# Point variants of a minibinder against the methyltransferase UbiE

The starting design was a 94-residue helical minibinder that rested its first and fourth helices against the ubiquinone/menaquinone biosynthesis C-methyltransferase UbiE. All structures and effects described here were predicted computationally, and none was tested by experiment.

Target sequence: MEDMSYWKEVWERKGRSNTKCLEELDGYEDTTANVKEIARQITIELDIKETDKILEVACGAGGLAQYIKCGEYVGVDYSSTLVKKHIKLLNNSVLHGEANDLIFKDKTFDKVFCFGAFHYFPNQEYAKQAIAELKRIAKDAIFIGDLPVTSHREEHLLYDKKDFQDWNITDGYYNPCRFNVSLKLR

Starting binder sequence: SGLTLEQEFDVLEEIINKIIELLKEFRKARGEKAKEAERKKIRGRAQEFEDALKDFGFLTPELKEAIAELKKAKEPQDAFLELYFKYIRMRAGQ

Co-folded model of the target and the binder:
């Protein structure tokens, strides 16, 4: 698991900050992102119903989660300090975990999403493992968003739209160098 | 105890994280003998969690019942999420 410690320490430091602003904790403070609008778009793309059981992978402190309406929400993030903040501030069912090795049984969740996190993965093999886990635990649909084709940060893992040809591909919600993918499983 | 409330929750969540690692090991275990070894470890950590809850004064009847159900379950790994949701509810009331 190469270079996990670099991004993991960045996000652990974010979770130790004194702010109660969920968007700042999740790293949106220096972006043009409208987090509420992003959550709305994800809800539309996945057709999230108020009766759905939802997993957010790489949920952070809950910047998106605060705006997701569903029947049951579960979050997972690899930063223990962000998990603690998420529980303290939102009281959601949030677990410490890594995207490539999740504890959930097959087909546990109606819909699963991950936004703004794939560029922090250490390598393409980790990303493939994470995608396999999302496919395993989701019943109906998966959304992965904010995948960078290019980035001003050399540490970001980049993705190629051609590797998602079997997925629905859409433009990024706030960054022209990003794209989103979704997959219906049923 | 001599611990702050935050420190008590840190101890409890460390035990929870140990259970999470055992759930991952259970999924990787091959064969019924290896899986049963992991089930026993999961039950043991659940007992450790109960003991810490009791020591800190957080062992509600609801949590005691959920832990008992996990320990007696044929598949204790499948009882963890319900236990965890009950813990989060208790923590929210503090």
């Amino acid at each position: 698991m190469e270079d996990m410690s670099y991004w993991k320490e960045v996000w652990e430091r974010k979770g130790r900050s004194n702010t109660k602003c969920l968007e700042e904790l999740d790293g949106y403070e220096d972006t043009t992102a409208n987090v509420k609008e992003i959550a709305r778009q994800i809800t539309i793309e996945l057709d999230i119903k108020e009766t759905d059981k939802i997993l957010e992978v790489a949920c952070g402190a809950g910047g998106l989660a605060q705006y997701i309406k569903c029947g049951e929400y579960v979050g997972v993030d690899y930063s223990s300090t962000l998990v603690k903040k998420h529980i303290k501030l939102l009281n959601n069912s949030v677990l410490h975990g890594e995207a490539n090795d999740l504890i959930f049984k097959d087909k546990t969740f109606d819909k699963v999403f991950c936004f703004g996190a794939f560029h922090y993965f250490p390598n393409q093999e980790y990303a493939k493992q994470a995608i396999a886990e999302l496919k395993r635990i989701a019943k109906d649909a998966i959304f992965i968003g904010d995948l960078p084709v290019t980035s001003h940060r050399e540490e970001h893992l980049l993705y190629d739209k051609k590797d998602f040809q079997d997925w629905n591909i859409t433009d990024g919600y706030y960054n022209p160098c990003r794209f989103n993918v979704s997959l219906k499983l049923r | 105890s001599g611990l702050t409330l935050e420190q008590e929750f840190d101890v409890l969540e460390e035990i929870i994280n140990k259970i999470i690692e055992l759930l991952k090991e259970f999924r990787k275990a091959r064969g019924e003998k290896a899986k049963e070894a992991e089930r026993k470890k999961i039950r043991g950590r659940a007992q450790e969690f109960e003991d810490a809850l009791k020591d800190f004064g957080f062992l509600t009847p609801e949590l005691k019942e959920a832990i008992a159900e996990l320990k007696k379950a044929k598949e204790p790994q499948d009882a963890f999420l319900e236990l965890y949701f009950k813990y989060i509810r208790m923590r929210a009331g503090q």

Binder helix 1 placed L23 against target I103 and gathered K24, R27 and K28 around target D101. Helix 4 covered a largely hydrophobic surface that included target I87, V94, L95, I103 and F104. Each variant carried one binder mutation and was compared with the template, the best design up to that point.

## 1. L23→V

Binder L23, in helix 1, lay against target I103. The predicted affinity conferred by L23→V roughly equalled that of the template, which was retained. Valine still reached I103, suggesting that a smaller aliphatic side chain sufficed.

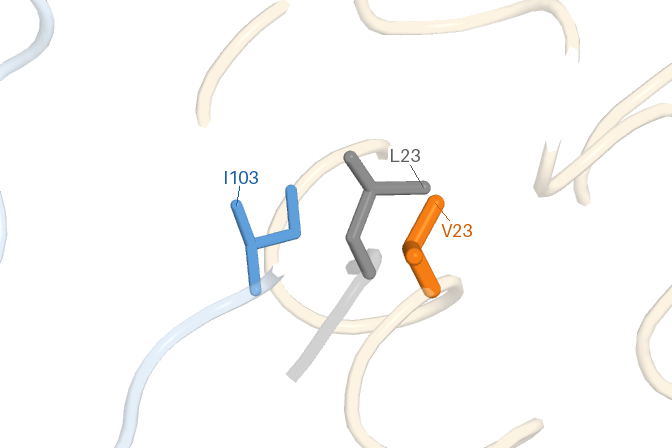
L23→V beside target I103, with the old side chain in gray, the new one in orange and the target residue in blue. The close-ups each come from a single predicted structure, whose polar contacts are dashed; a bond that most other predictions lack is treated as absent in the text.

## 2. L81→F

In helix 4, binder L81 contacted target F104. The L81→F variant was predicted to keep about the same affinity and was not adopted. The ring touched target L95, I103 and F104, but binder F80 lost its contact with I103, so one interaction may have replaced another.

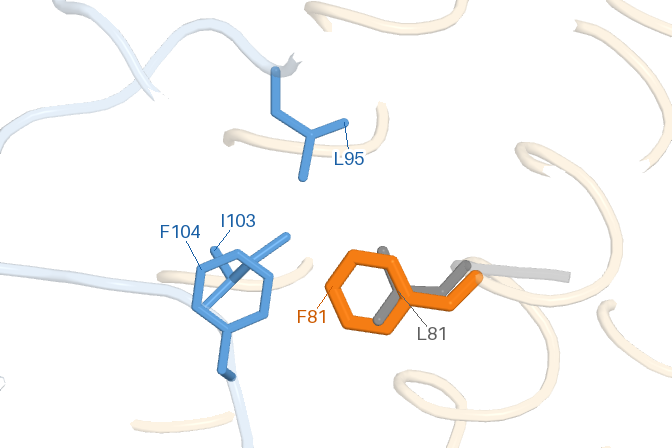
L81→F with target L95, I103 and F104.

## 3. I20→V

Binder I20, in helix 1, only grazed target L95, H96 and I103. The computed call on I20→V was far better, and this variant became the template. Valine made equally marginal contact, while binder R27, Q77 and Y84 gained packing against target R136, K105 and S93, respectively, and binder D78 lost its packing on K105. The smaller residue may have let both helices settle, although its own contacts did not explain so large a gain.

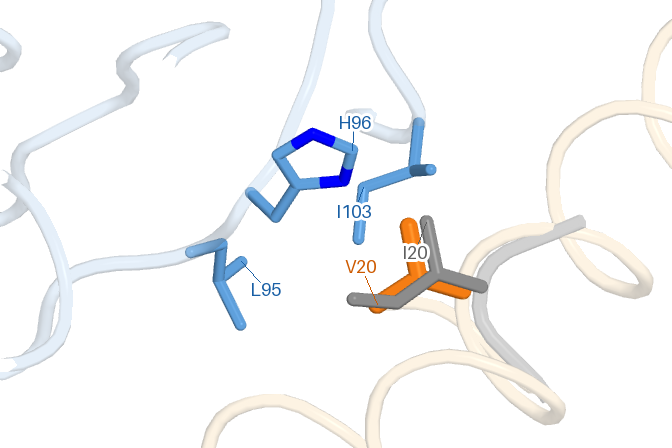
I20→V with target L95, H96 and I103.

## 4. Q77→F

Binder Q77, in helix 4, leaned on target K105. In the Q77→F variant, modelled recognition of the target was poorer, and the mutation was dropped. Phenylalanine reached target I103, F104, K105 and T108, but binder F80 and L81 lost their respective contacts with I103 and F104. The ring appeared to compete with its own neighbours.

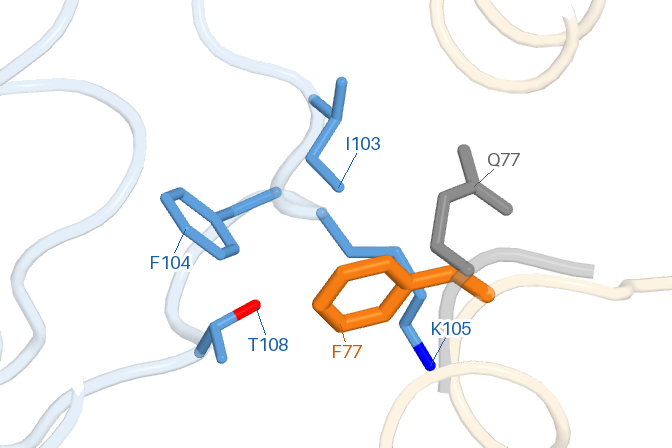
Q77→F with target I103, F104, K105 and T108.

## 5. K24→M

Binder K24, in helix 1, rested against target D101. The computed affinity with K24→M was close to that of the template, which stayed in place. Methionine contacted target I103 instead, an apparently even exchange.

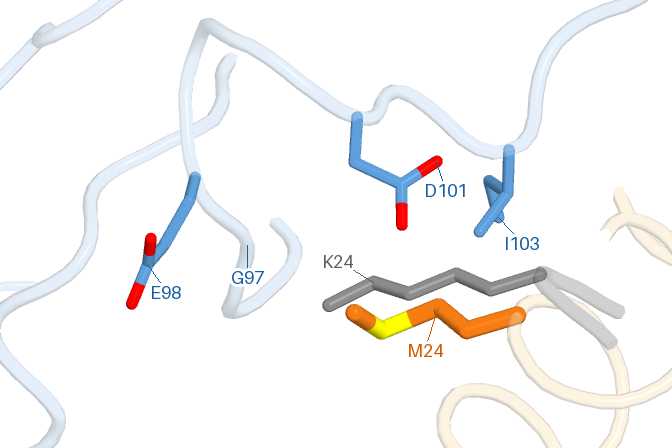
K24→M with target G97, E98, D101 and I103.

## 6. L81→Q

This mutation replaced the helix 4 leucine that met target F104. The L81→Q variant was predicted to lose affinity and was set aside. Glutamine still touched F104. Since phenylalanine had been tolerated, the likely cost was placing a polar amide against a hydrophobic surface.

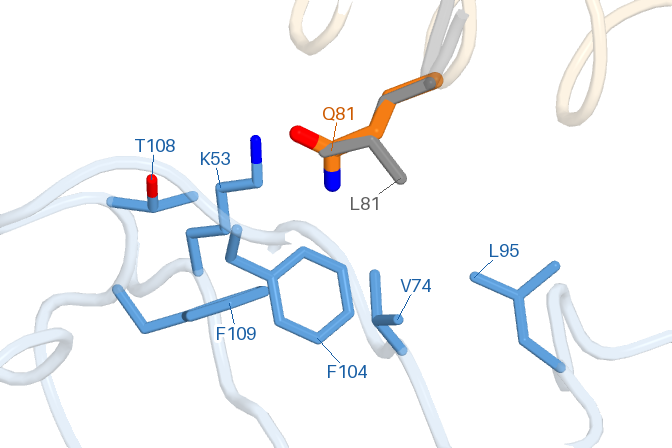
L81→Q with target residues including V74, L95 and F104.

## 7. K28→E

Binder K28, in helix 1, formed a salt bridge with target D101. For K28→E the predicted call was worse, so lysine was kept. Glutamate made no stable target contact. Either the missing bridge or repulsion from D101 could have been responsible.

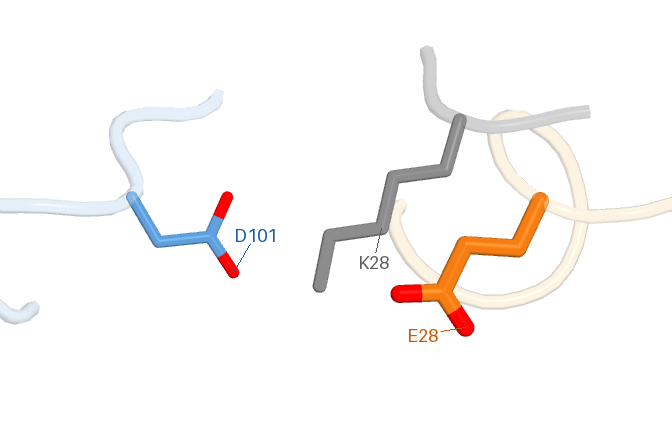
K28→E with target D101.

## 8. R27→F

From helix 1, binder R27 formed salt bridges with target D101 and E133, hydrogen-bonded to the backbone of target L102, and lay against target R136 despite their like charges. In the R27→F variant, predicted recognition was far poorer, and the template stood. The ring lay on target I103 and K105, and the binder shifted. Hydrophobic contact evidently could not replace the polar network of the guanidinium group.

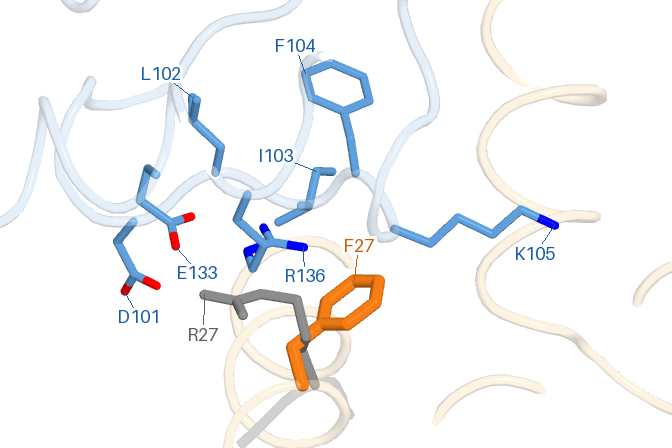
R27→F with target D101 through K105, E133 and R136.

## 9. L23→Y

Tyrosine replaced the helix 1 leucine that sat on target I103. The modelled affinity conferred by L23→Y trailed far behind that of the template, and leucine was retained. Tyrosine still touched I103, but the binder moved and its R27 lost contact with target L102, E133 and R136. Given the tolerance for valine, the larger side chain probably pried this network apart.

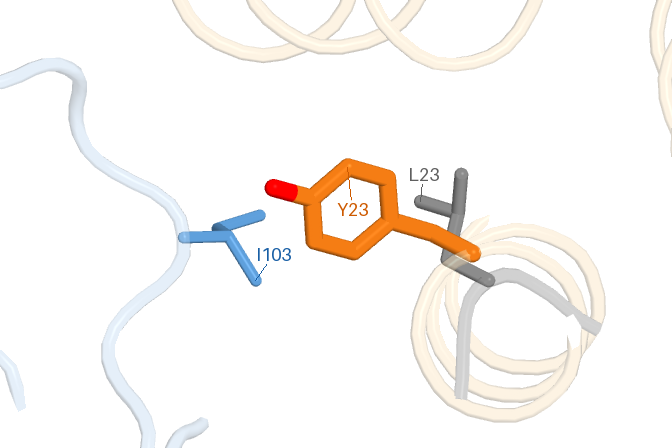
L23→Y with target I103, the old binder superimposed on the new pose.

## 10. I88→M

Binder I88, in helix 4, contacted target I87 and N91. The I88→M variant was expected to keep roughly the template's affinity and was not carried forward. Methionine held on to I87 as the binder repositioned. Gains, including a hydrogen bond from binder Y84 to the target H96 backbone, may have offset losses such as the salt bridge from binder D10 to target K84.

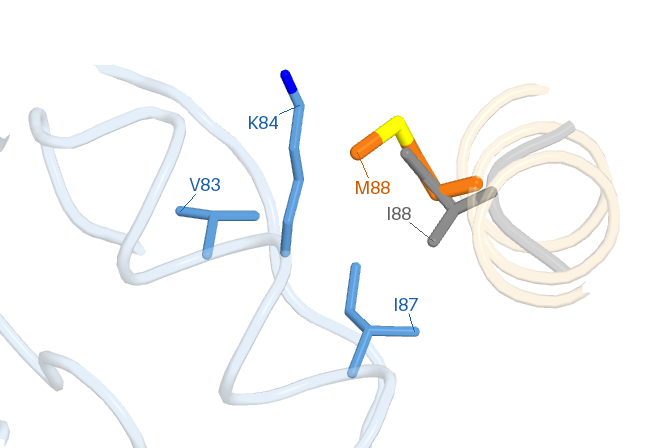
I88→M with target V83, K84 and I87, the old binder superimposed on the new pose.

## 11. Y84→H

Binder Y84, in helix 4, lay across target strand residues S93, V94 and L95 and hydrogen-bonded to the V94 backbone. The computed call on Y84→H was better, and it joined I20→V in the template. Histidine covered the same residues but hydrogen-bonded to S93. The smaller polar ring plausibly fitted the strand more comfortably.

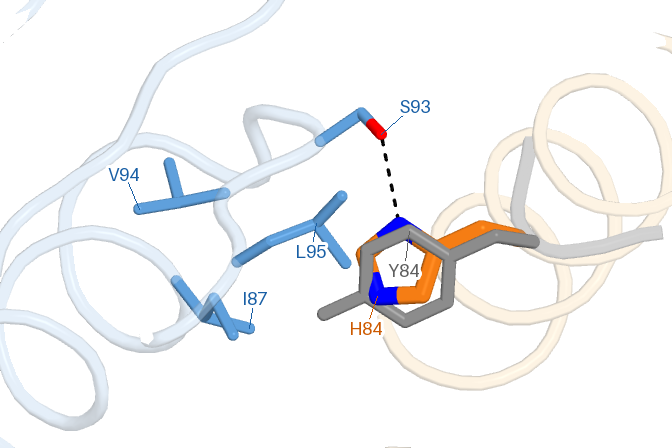
Y84→H with target I87, S93, V94 and L95.

## 12. I88→R

In the new template, binder I88 touched target I87, N91 and N92. With I88→R, modelled recognition was far poorer, and the mutation was discarded. Arginine contacted I87 and N92 and made a backbone hydrogen bond with N91. However, binder H84 lost its bond to target S93, and binder A92 parted from N91. Because methionine had been tolerated earlier, the charge or extra bulk of arginine was the likely disturbance.

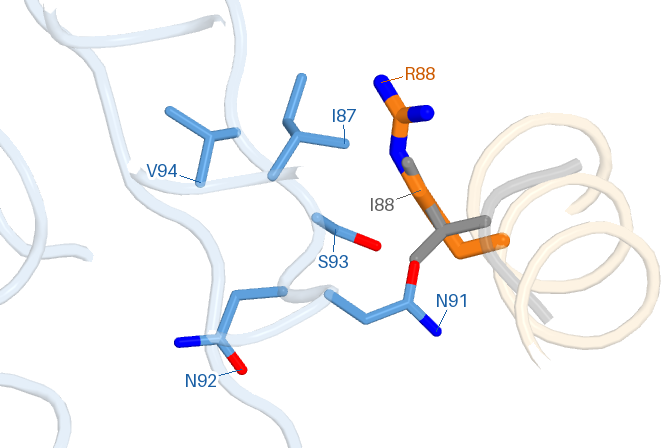
I88→R with target I87 and N91 through V94.

## 13. K28→I

This mutation removed the helix 1 lysine paired with target D101. The predicted affinity conferred by K28→I approximately matched that of the template, which was kept. Isoleucine had no lasting target contact. The salt bridge therefore seemed dispensable, pointing to charge repulsion as the cause of the earlier glutamate penalty.

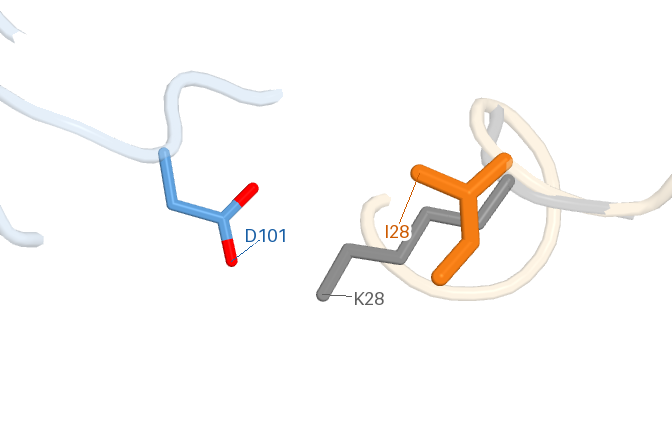
K28→I with target D101.

## 14. E38→V

Binder E38, in helix 2, made no persistent contact with UbiE. The E38→V variant was predicted to retain similar affinity, leaving the template unchanged. Valine also stayed clear of the target, which presumably explained the neutral result.

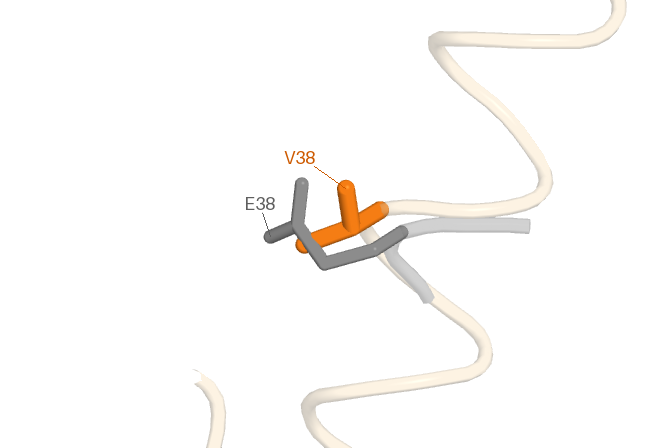
E38→V, with no target residue near enough to be drawn.

## 15. K24→E

Here the charge of binder K24, which lay against target D101, was reversed. The computed call on K24→E was no appreciable difference, and lysine remained. Glutamate sat near the like-charged D101. The contacts did not explain why an acid was tolerated here but not at binder position 28.

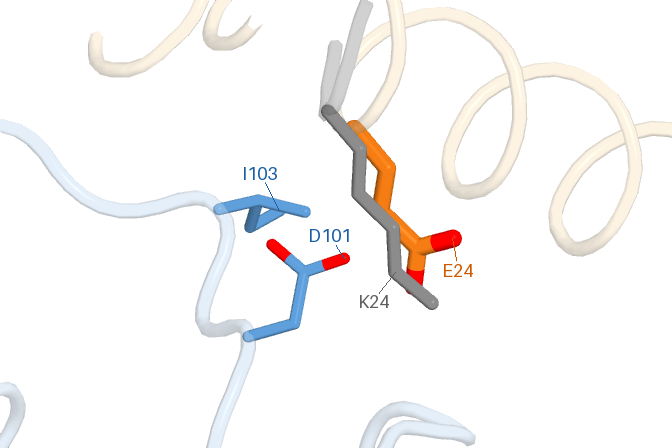
K24→E with target D101 and I103.

## 16. D10→E

Binder D10, in helix 1, formed a salt bridge with target K84. In the D10→E variant, predicted recognition was essentially intact, and the template was not replaced. Glutamate found no stable partner, but a new bridge between binder E6 and target K88 may have compensated.

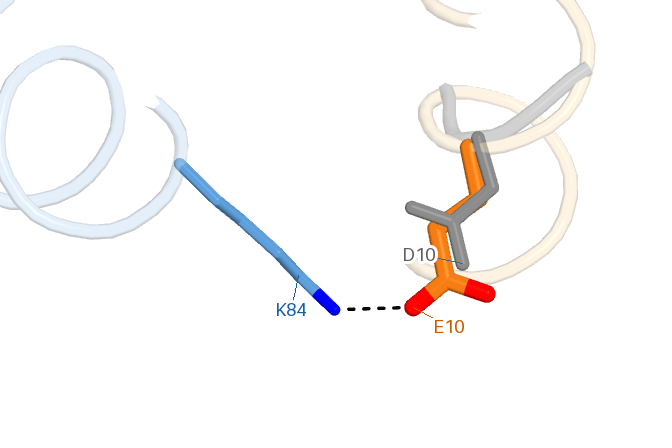
D10→E with target K84.

## 17. H84→I

Binder H84 hydrogen-bonded to target S93 and covered the strand from S93 to L95. The modelled affinity conferred by H84→I fell far short of the template's, so histidine stayed. Isoleucine touched S93 and L95 but lost the hydrogen bond and the contact with target V94. Binder D10 and Q77 also disengaged from target K84 and K105, respectively. The strand seemed to favor a flat ring able to hydrogen-bond, as both histidine and tyrosine were.

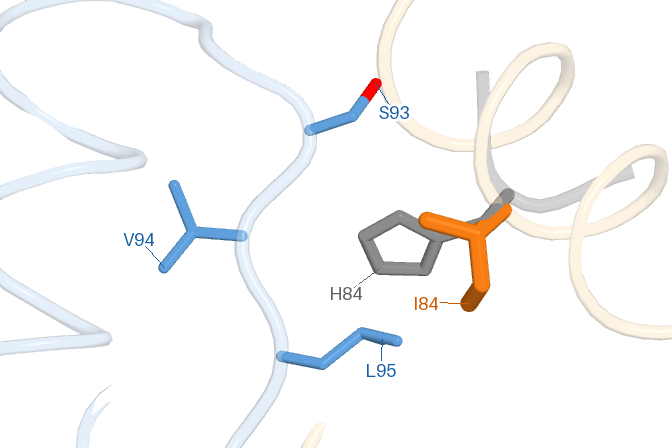
H84→I with target S93, V94 and L95.

## 18. E75→T

Binder E75, in a loop, formed a salt bridge with target K105. The E75→T variant was expected to keep about the same affinity and was not adopted. Threonine made no sustained target contact, while binder D78 gained packing against K105, perhaps making up for the loss.

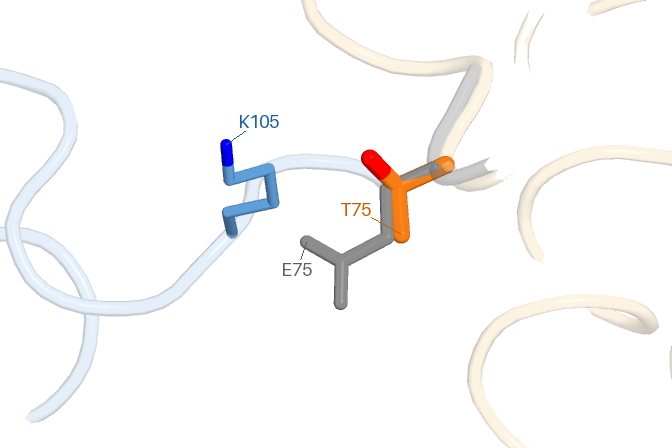
E75→T with target K105.

## Final design and interface preferences

The best design combined I20→V and Y84→H and was predicted to be far better than the starting binder, with a confidently modelled interface.

Final binder sequence: SGLTLEQEFDVLEEIINKIVELLKEFRKARGEKAKEAERKKIRGRAQEFEDALKDFGFLTPELKEAIAELKKAKEPQDAFLELHFKYIRMRAGQ

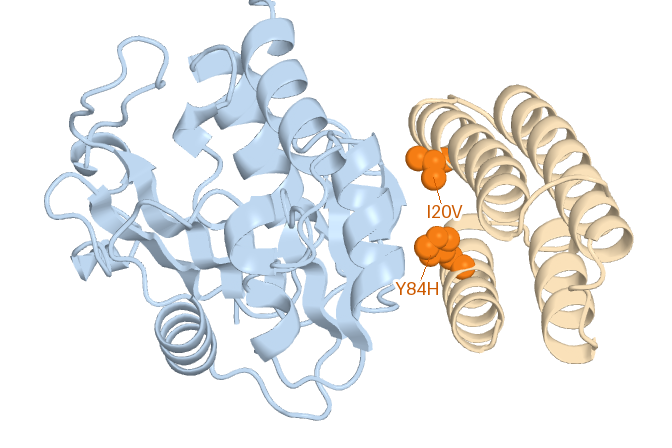
The final complex, with the target in pale blue, the binder in pale orange and the side chains of binder V20 and H84 as orange spheres.

The predictions favored two polar anchors on the binder. One was arginine at position 27, engaging target D101, E133 and the L102 backbone. The other was a hydrogen-bonding ring at position 84, preferably histidine, against target S93 to L95. Around them, the models preferred valine to isoleucine at binder position 20, a modest aliphatic residue at 23 against target I103, and hydrophobic residues at 81 and 88 against target F104 and I87. The salt bridges from binder positions 10, 28 and 75 each appeared expendable.

The changes most strongly disfavored were a hydrophobic replacement for either anchor, or a large residue that disturbed one, as with tyrosine at binder position 23 and arginine at 88. The predictions also argued against phenylalanine at 77, a polar amide at 81 and a negative charge at 28.